# Designing a nanobody against myophilin

The target is myophilin isoform X2 from Nematostella vectensis.

Target sequence: MRVKTRSRAESYFASKCHYHIYACQNTLKSGVVLCKLANAIQPGAIKKINNAKMNFMMMENIENFCNFVQTKGVASQYQFVTIDLFEGKNMHQVLITLNDLKNQTEKL

Starting nanobody, numbered sequentially along its chain: QVKLEESGGGLVQAGGSLRLSCAASGRTSGIGLMGWFRQTPGKERELVAAIFIRDGGTHYADSVKGRFTISRDNAKSTVYLQMNSLKPEDTAVYYCAAAITGESEDYWGPGTQVTVSS

Folding the sequences together gives this model.
Amino acid sequence: MRVKTRSRAESYFASKCHYHIYACQNTLKSGVVLCKLANAIQPGAIKKINNAKMNFMMMENIENFCNFVQTKGVASQYQFVTIDLFEGKNMHQVLITLNDLKNQTEKL
Amino acid sequence: QVKLEESGGGLVQAGGSLRLSCAASGRTSGIGLMGWFRQTPGKERELVAAIFIRDGGTHYADSVKGRFTISRDNAKSTVYLQMNSLKPEDTAVYYCAAAITGESEDYWGPGTQVTVSS
Repeated sequence: MRVKTRSRAESYFASKCHYHIYACQNTLKSGVVLCKLANAIQPGAIKKINNAKMNFMMMENIENFCNFVQTKGVASQYQFVTIDLFEGKNMHQVLITLNDLKNQTEKL
Repeated sequence: QVKLEESGGGLVQAGGSLRLSCAASGRTSGIGLMGWFRQTPGKERELVAAIFIRDGGTHYADSVKGRFTISRDNAKSTVYLQMNSLKPEDTAVYYCAAAITGESEDYWGPGTQVTVSS
């Protein structure tokens, strides 16, 4: 029996991101999945999710998610910056952020 | 209600340098990302460089890496594009763009012409 409250974005993290770092970057690079996760946690948190393929729009999506993370009590040492994900420069930090975001939002 | 205004464009010979400035005014406190785009007639705008206001991170198009540098003045809402080793193919109208964190619409400047002669 499947738990119906689990978001699609949470399912991605449980099944893909913890085990396949490069597949995780490709899946997350546009920022769409991350913004959907934010809106699943807090409806309306991110007003518009850019679905365009332009790099600037992808970076906007990721930056909006990073701002959301900051508002949810994730301490700065656990936060990632947009270039960590967009250029793949520190995917480990991205995963640290997602894990701490999960911990912070499960306390609610 | 952000106004962007570019300056520093002009005519320069190949191999030369120009520095573009983009001054933001109005409600600038929410800007999280600024960038430079360029456009030639009949083509789509292309991203040249971007800077993240929160952490100072930068991104460059492959065609300009090592030649162009984006930076900002921490005390002012101004970003710069230092363009070195200019080539005729860099000839374009250069636009400044800004994104407010949490808003869906981007703000654009009117553009400044850069012409690189051979």

All structures and binding changes described here are computed predictions, not measurements.

## Arginine 54 to isoleucine

Changing arginine 54 to isoleucine greatly weakens the predicted interaction. In the starting nanobody, our first working design, Arg54 sits in CDR2 and forms a salt bridge with target Glu63. Isoleucine is short and nonpolar, so it cannot replace that charge pair. The variant has no reliable pose, which leaves this explanation an inference.

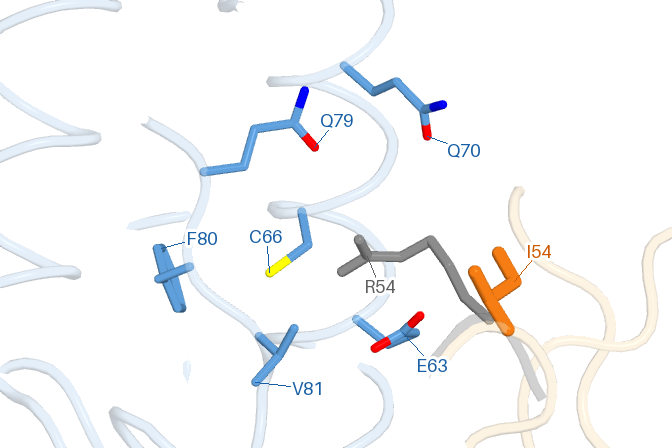
Arginine 54 (gray) to isoleucine (orange), overlaid on the earlier pose, with target residues including Glu63, Gln79 and Phe80 in blue. These views use one predicted model apiece and draw its polar contacts as dashes; the text goes by what most predictions agree on, which may be fewer bonds.

## Arginine 54 to tryptophan

With arginine 54 to tryptophan, predicted binding is far worse than that of the working design. Tryptophan is large, but offers target Glu63 no positive charge, and the binder's placement becomes uncertain. Bulk alone seems a poor substitute, and Arg54 stays.

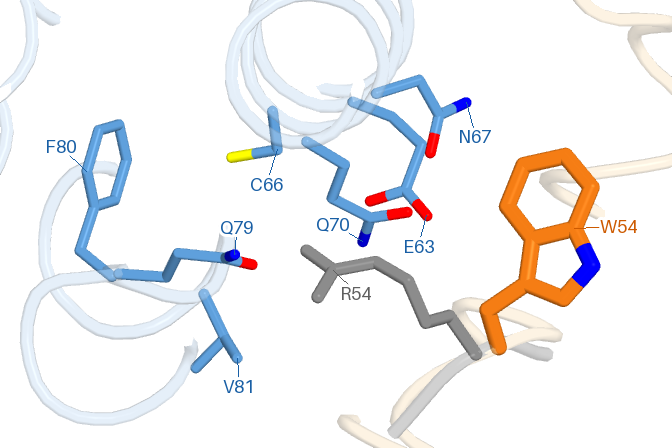
Arginine 54 to tryptophan, with target Glu63, Asn67 and Gln79.

## Glycine 35 to tyrosine

Modelled engagement fades sharply when glycine 35 changes to tyrosine. This CDR1 glycine only grazes target Phe56. A tyrosine ring may crowd the space that Phe56 occupies, although there is no dependable pose to confirm a clash. Glycine is kept.

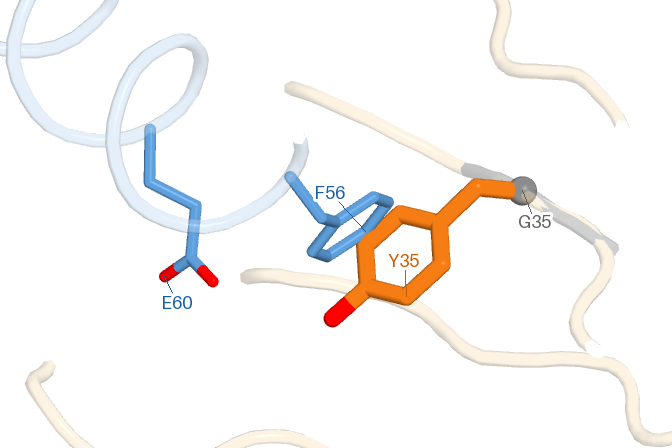
Glycine 35 to tyrosine, overlaid on the earlier pose beside target Phe56 and Glu60.

## Aspartate 55 to methionine

The aspartate 55 to methionine variant is predicted to associate about as readily as the working design. Asp55 in CDR2 rests against target Val81, whereas methionine only brushes Val81 and Glu63. The backbone hydrogen bond from binder Gly102 to target Asn64 also disappears. These changes have little apparent net effect, and the substitution is not adopted.

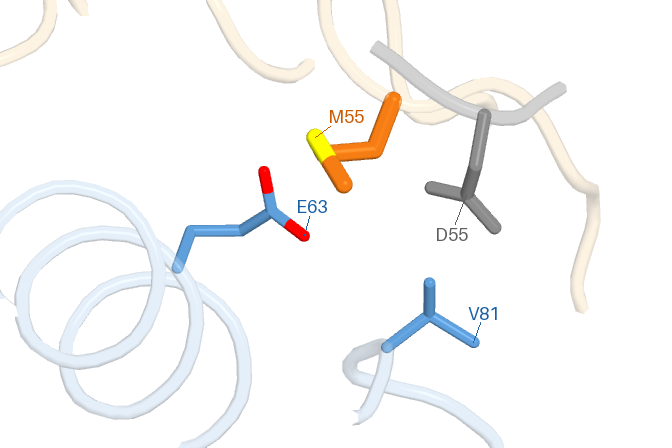
Aspartate 55 to methionine, near target Glu63 and Val81.

## Arginine 54 to serine

Consider arginine 54 to serine: predicted affinity falls steeply. Serine is polar, but it has neither the reach nor the charge for a salt bridge with target Glu63, and no trustworthy pose emerges. Polarity alone appears insufficient, so arginine remains.

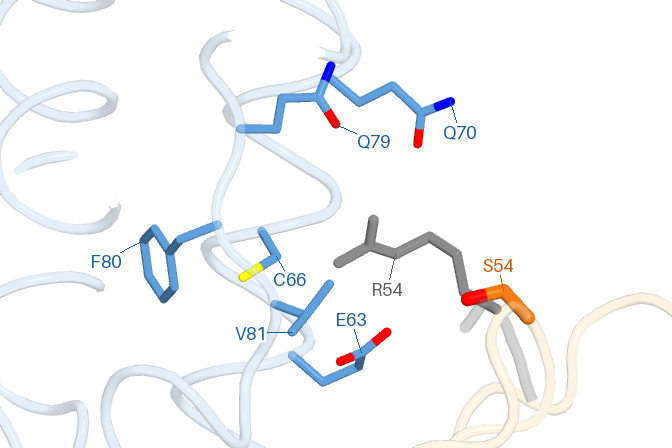
Arginine 54 to serine, overlaid on the earlier pose with target Glu63, Gln79 and Phe80.

## Phenylalanine 52 to histidine

Phenylalanine 52 to histidine makes for a worse predicted binder. Phe52 in CDR2 lies against target Met59, Thr82 and Ile83. This largely nonpolar patch probably suits the more polar histidine ring less well, though the variant's own contacts cannot be assigned reliably. Phe52 stays.

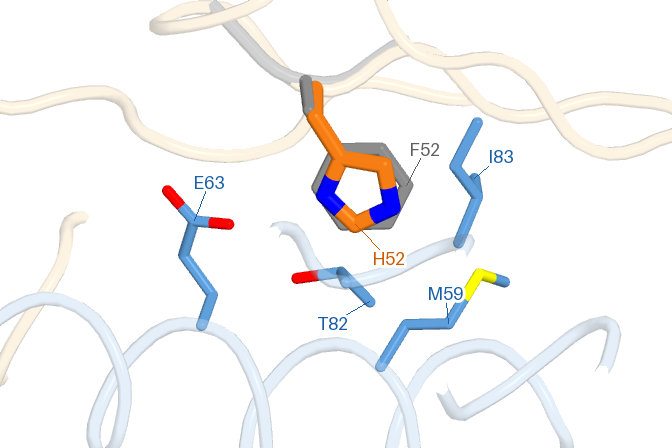
Phenylalanine 52 to histidine, with target Met59, Thr82 and Ile83.

## Glycine 102 to phenylalanine

The thing to know about glycine 102 to phenylalanine is that it greatly strengthens the predicted interaction. Gly102 in CDR3 offers a backbone hydrogen bond to target Asn64. Phenylalanine keeps it, adds a backbone-to-backbone bond with target Lys47, and settles against Asn64, Asn67 and Phe68. Binder Glu103 now touches Lys47 too. Both the added packing and a better-seated loop could contribute. This becomes the working design.

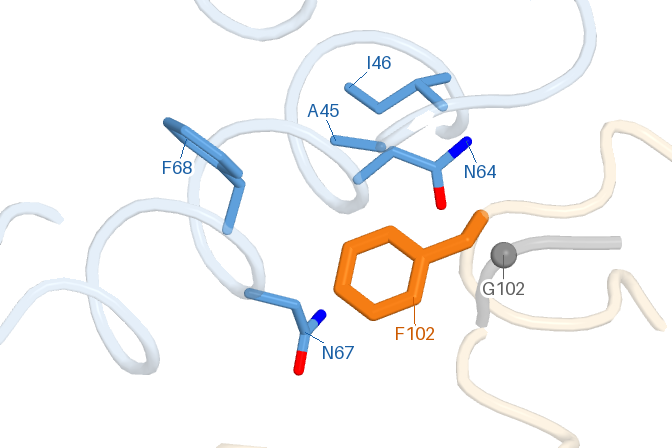
Glycine 102 to phenylalanine, with target Asn64, Asn67 and Phe68.

## Arginine 54 to tyrosine

For arginine 54 to tyrosine, computed binding is far poorer than that of the new working design. Binder Arg54 now hydrogen-bonds to target Gln79 and the Phe80 backbone, besides pairing with Glu63. A neutral tyrosine is unlikely to reproduce this network, and the variant cannot be placed with confidence. It is set aside.

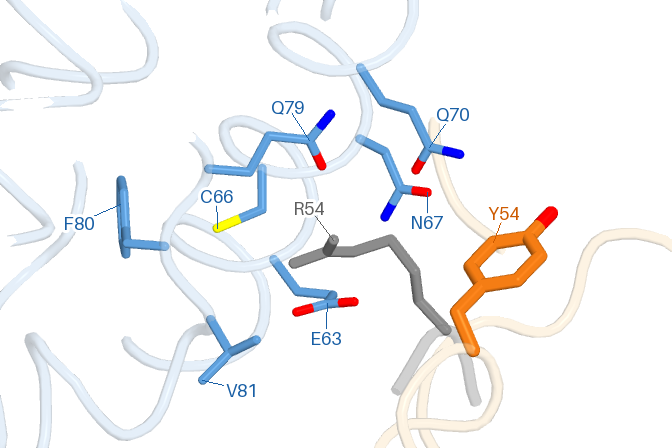
Arginine 54 to tyrosine, overlaid on the earlier pose with target Glu63, Gln79 and Phe80.

## Leucine 33 to isoleucine

Modelled engagement intensifies with leucine 33 to isoleucine. In CDR1, leucine contacts target Phe56, Met59 and Glu60; isoleucine keeps Phe56 and Glu60 but exchanges Met59 for Glu63. The two side chains have the same size and differ in branching, so the gain plausibly comes from a closer fit to the target helix. Ile33 is carried forward.

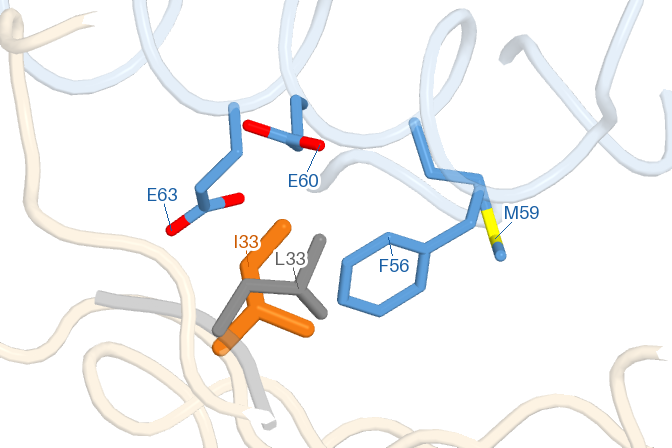
Leucine 33 to isoleucine, with target Phe56, Met59, Glu60 and Glu63.

## Phenylalanine 52 to leucine

The phenylalanine 52 to leucine variant is expected to associate about as readily as the working design. Leucine retains contact with target Glu63, Thr82 and Ile83 but loses Met59, which binder Ile33 picks up amid other small rearrangements. An aromatic ring seems unnecessary here, but with no gain, Phe52 is retained.

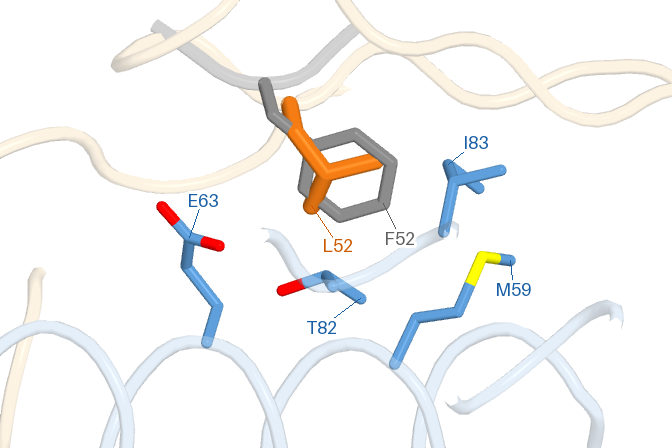
Phenylalanine 52 to leucine, with target Met59, Glu63, Thr82 and Ile83.

## Serine 104 to tyrosine

Take serine 104 to tyrosine: predicted affinity is essentially unchanged. Either side chain at this CDR3 position leans on target Lys48. The larger ring finds no new partner, which may explain why it adds nothing. Serine stays.

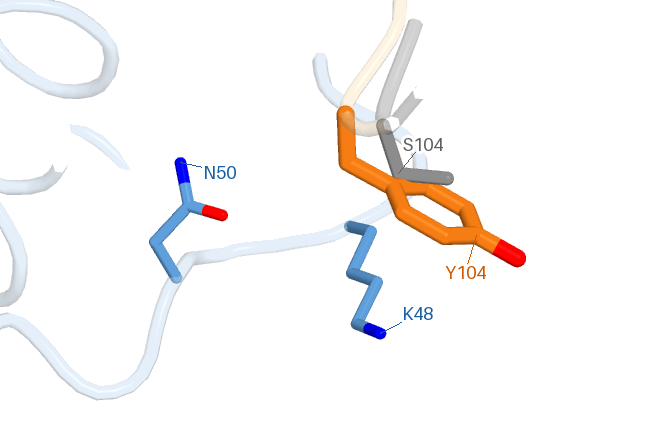
Serine 104 to tyrosine, beside target Lys48 and Asn50.

## Phenylalanine 52 to isoleucine

Phenylalanine 52 to isoleucine gives a binder of much the same predicted strength. Like leucine, isoleucine touches target Glu63, Thr82 and Ile83 and leaves Met59 to binder Ile33. Binder Arg54 loses its bond to the target Phe80 backbone without evident cost. Hydrophobic character appears to matter more than exact shape at position 52. The working design is unchanged.

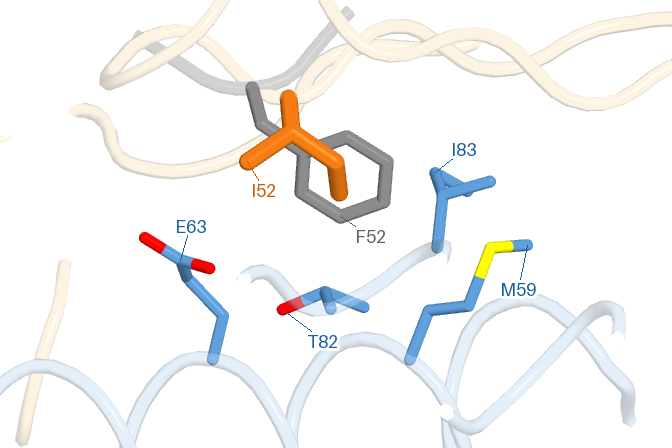
Phenylalanine 52 to isoleucine, with target Met59, Glu63, Thr82 and Ile83.

## Isoleucine 33 to glutamate

Changing isoleucine 33 to glutamate severely weakens the modelled interaction. Glutamate still touches target Phe56 and even hydrogen-bonds to the Glu60 backbone, but it brings a negative charge close to that acidic residue. Repulsion probably outweighs the new bond, and the packing against target Glu63 is lost as well. Ile33 is kept.

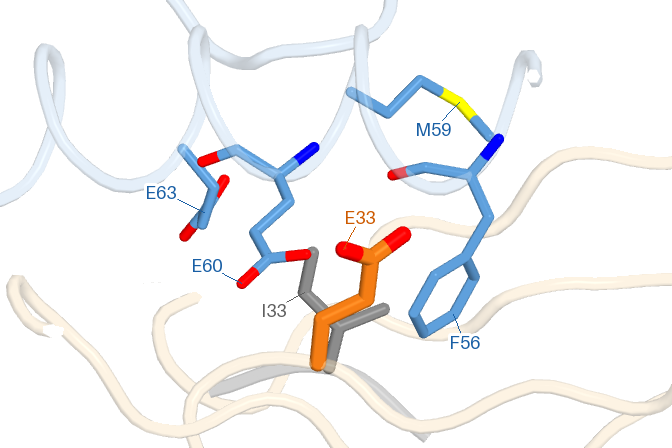
Isoleucine 33 to glutamate, with target Phe56, Glu60 and Glu63.

## Arginine 54 to histidine

With arginine 54 to histidine, predicted binding falls far below that of the working design. Histidine makes a hydrogen bond to target Glu63 in place of the salt bridge, and the bonds to Gln79 and Phe80 vanish. Merely reaching Glu63 seems inadequate without arginine's charge and spread of hydrogen-bond donors. Arg54 remains.

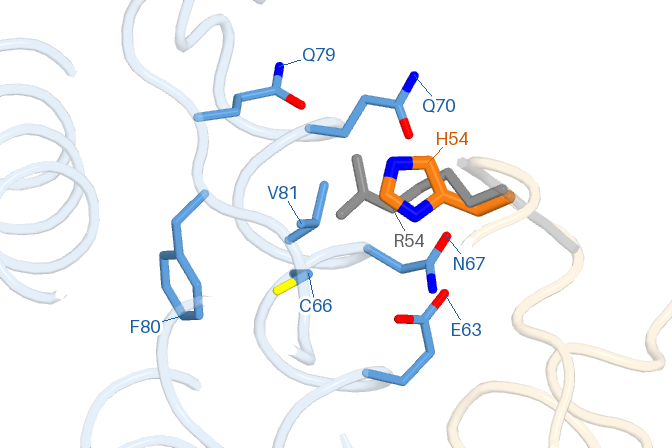
Arginine 54 to histidine, with target Glu63, Gln79 and Phe80.

## Arginine 54 to glutamate and aspartate 106 to glutamate

When arginine 54 to glutamate is combined with aspartate 106 to glutamate, computed engagement drops sharply. The first substitution reverses the charge facing target Glu63, while the second, in CDR3, preserves a negative charge that lay near target Glu60. Earlier results make position 54 the likelier cause, but the pose is uncertain and the effects cannot be separated. Neither is kept.

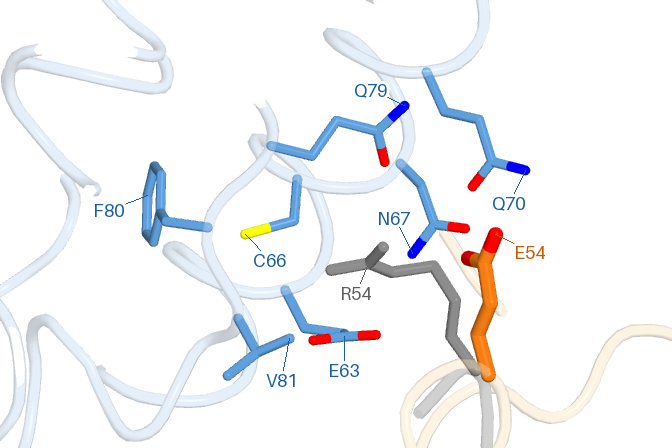
Arginine 54 to glutamate, overlaid on the earlier pose with target Glu63, Gln79 and Phe80.

## Phenylalanine 102 to asparagine

The phenylalanine 102 to asparagine variant is predicted to bind about as readily as the working design. Ring packing against target Asn64, Asn67 and Phe68 goes, but asparagine hydrogen-bonds to the backbones of target Ala45 and Lys47 and keeps the bond to Asn64. Polar contacts can apparently compensate for lost packing here. Phe102 stays.

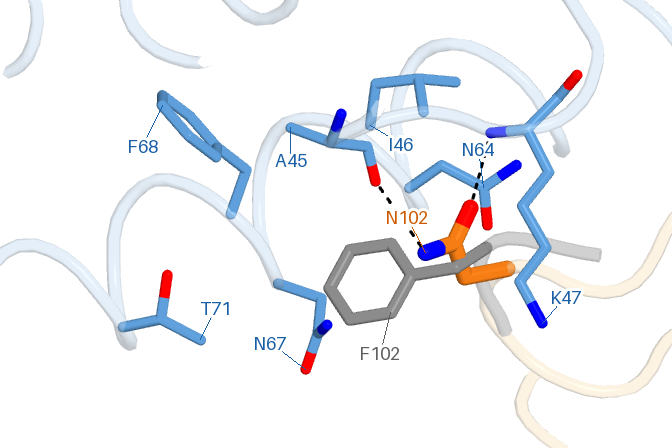
Phenylalanine 102 to asparagine, with target Ala45, Lys47, Asn64 and Phe68.

## Glutamate 103 to tyrosine and aspartate 106 to histidine

Consider glutamate 103 to tyrosine together with aspartate 106 to histidine: predicted affinity rises. In CDR3, Tyr103 trades a salt bridge with target Lys47 for packing against it. His106 replaces an acid near target Glu60 with a ring that touches and hydrogen-bonds to that residue. Binder Phe102 also gains a backbone bond with target Lys48, and binder Ser104 bonds to target Asn50 and Asn64. Relief of repulsion is a plausible contributor, but neither substitution is tested alone. Both enter the working design.

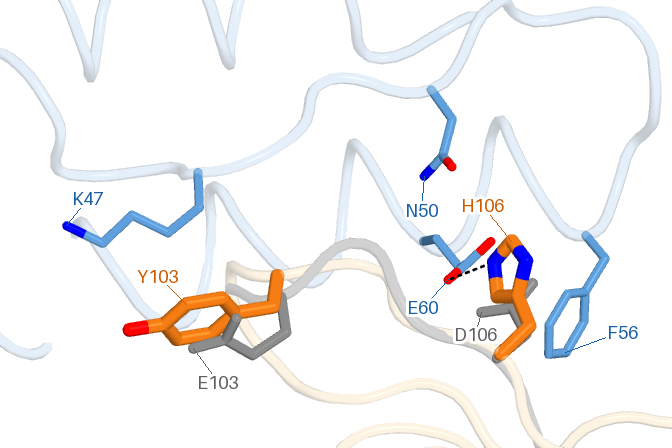
Glutamate 103 to tyrosine and aspartate 106 to histidine, with target Lys47, Asn50, Phe56 and Glu60.

## Phenylalanine 102 to tyrosine

Phenylalanine 102 to tyrosine makes for a roughly equivalent predicted binder. Tyrosine preserves the packing against target Ile46, Asn64, Asn67 and Phe68 and adds hydrogen bonds to the Asn67 and Phe68 backbones. Meanwhile, binder Ser104 loses its bond to the target Lys48 backbone. The gains may simply offset this loss and the cost of stripping water from the hydroxyl. Phenylalanine is retained.

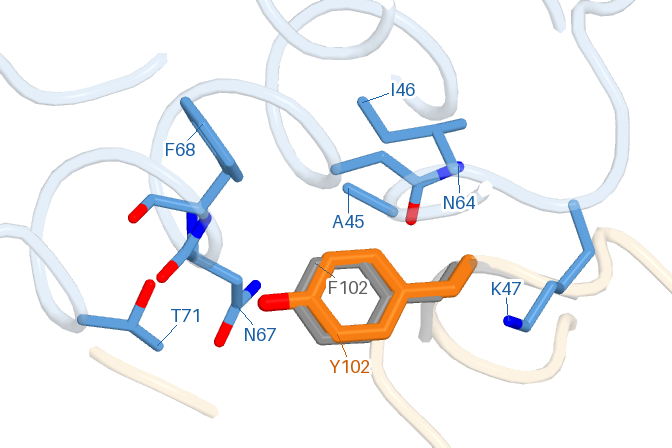
Phenylalanine 102 to tyrosine, with target Ile46, Asn64, Asn67 and Phe68.

## Isoleucine 33 to asparagine and serine 104 to arginine

Pairing isoleucine 33 to asparagine with serine 104 to arginine greatly weakens the predicted interaction. Asn33 only skims target Phe56 and Glu60, where isoleucine packed. Arg104 still contacts target Lys48 and Asn50 but lacks serine's hydrogen bonds to Asn64 and the Lys48 backbone, and binder Phe102 loses its own bond to Lys48. Either substitution could be responsible, and neither is adopted.

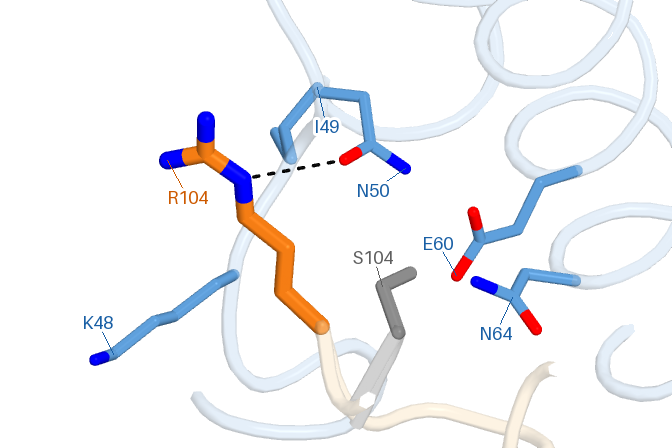
Serine 104 to arginine, with target Lys48, Asn50 and Asn64.

## The resulting design

The best design carries leucine 33 to isoleucine, glycine 102 to phenylalanine, glutamate 103 to tyrosine and aspartate 106 to histidine. Its interface is modelled with confidence, and it is predicted to bind far better than the starting nanobody.

Final sequence: QVKLEESGGGLVQAGGSLRLSCAASGRTSGIGIMGWFRQTPGKERELVAAIFIRDGGTHYADSVKGRFTISRDNAKSTVYLQMNSLKPEDTAVYYCAAAITFYSEHYWGPGTQVTVSS

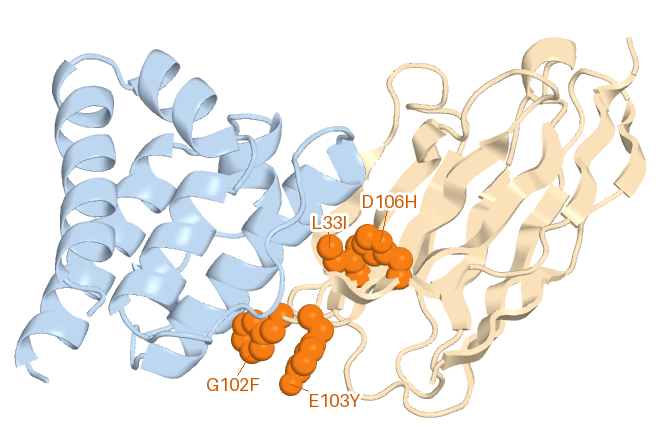
The whole final complex, with the target pale blue, the binder pale orange and the side chains that differ from the start as orange spheres.

## What this target wants from a binder

The predictions most consistently favor arginine at binder position 54, pairing with target Glu63 and reaching Gln79 and Phe80. Every replacement tried fares much worse. They also favor hydrophobic side chains at binder positions 33 and 52: isoleucine at 33 against target Phe56 and Glu60, and phenylalanine, leucine or isoleucine at 52 near target Thr82.

In CDR3, they favor a residue at 102 that links the target loop around Lys47 to the helix around Asn64, with phenylalanine, tyrosine and asparagine serving about equally. Binder Tyr103 and His106 are favored as a pair, with Ser104 supplying hydrogen bonds alongside them.

The predictions argue against glutamate at binder position 33 beside target Glu60, histidine at 52, a bulky tyrosine in place of Gly35, and the combination of Asn33 with Arg104.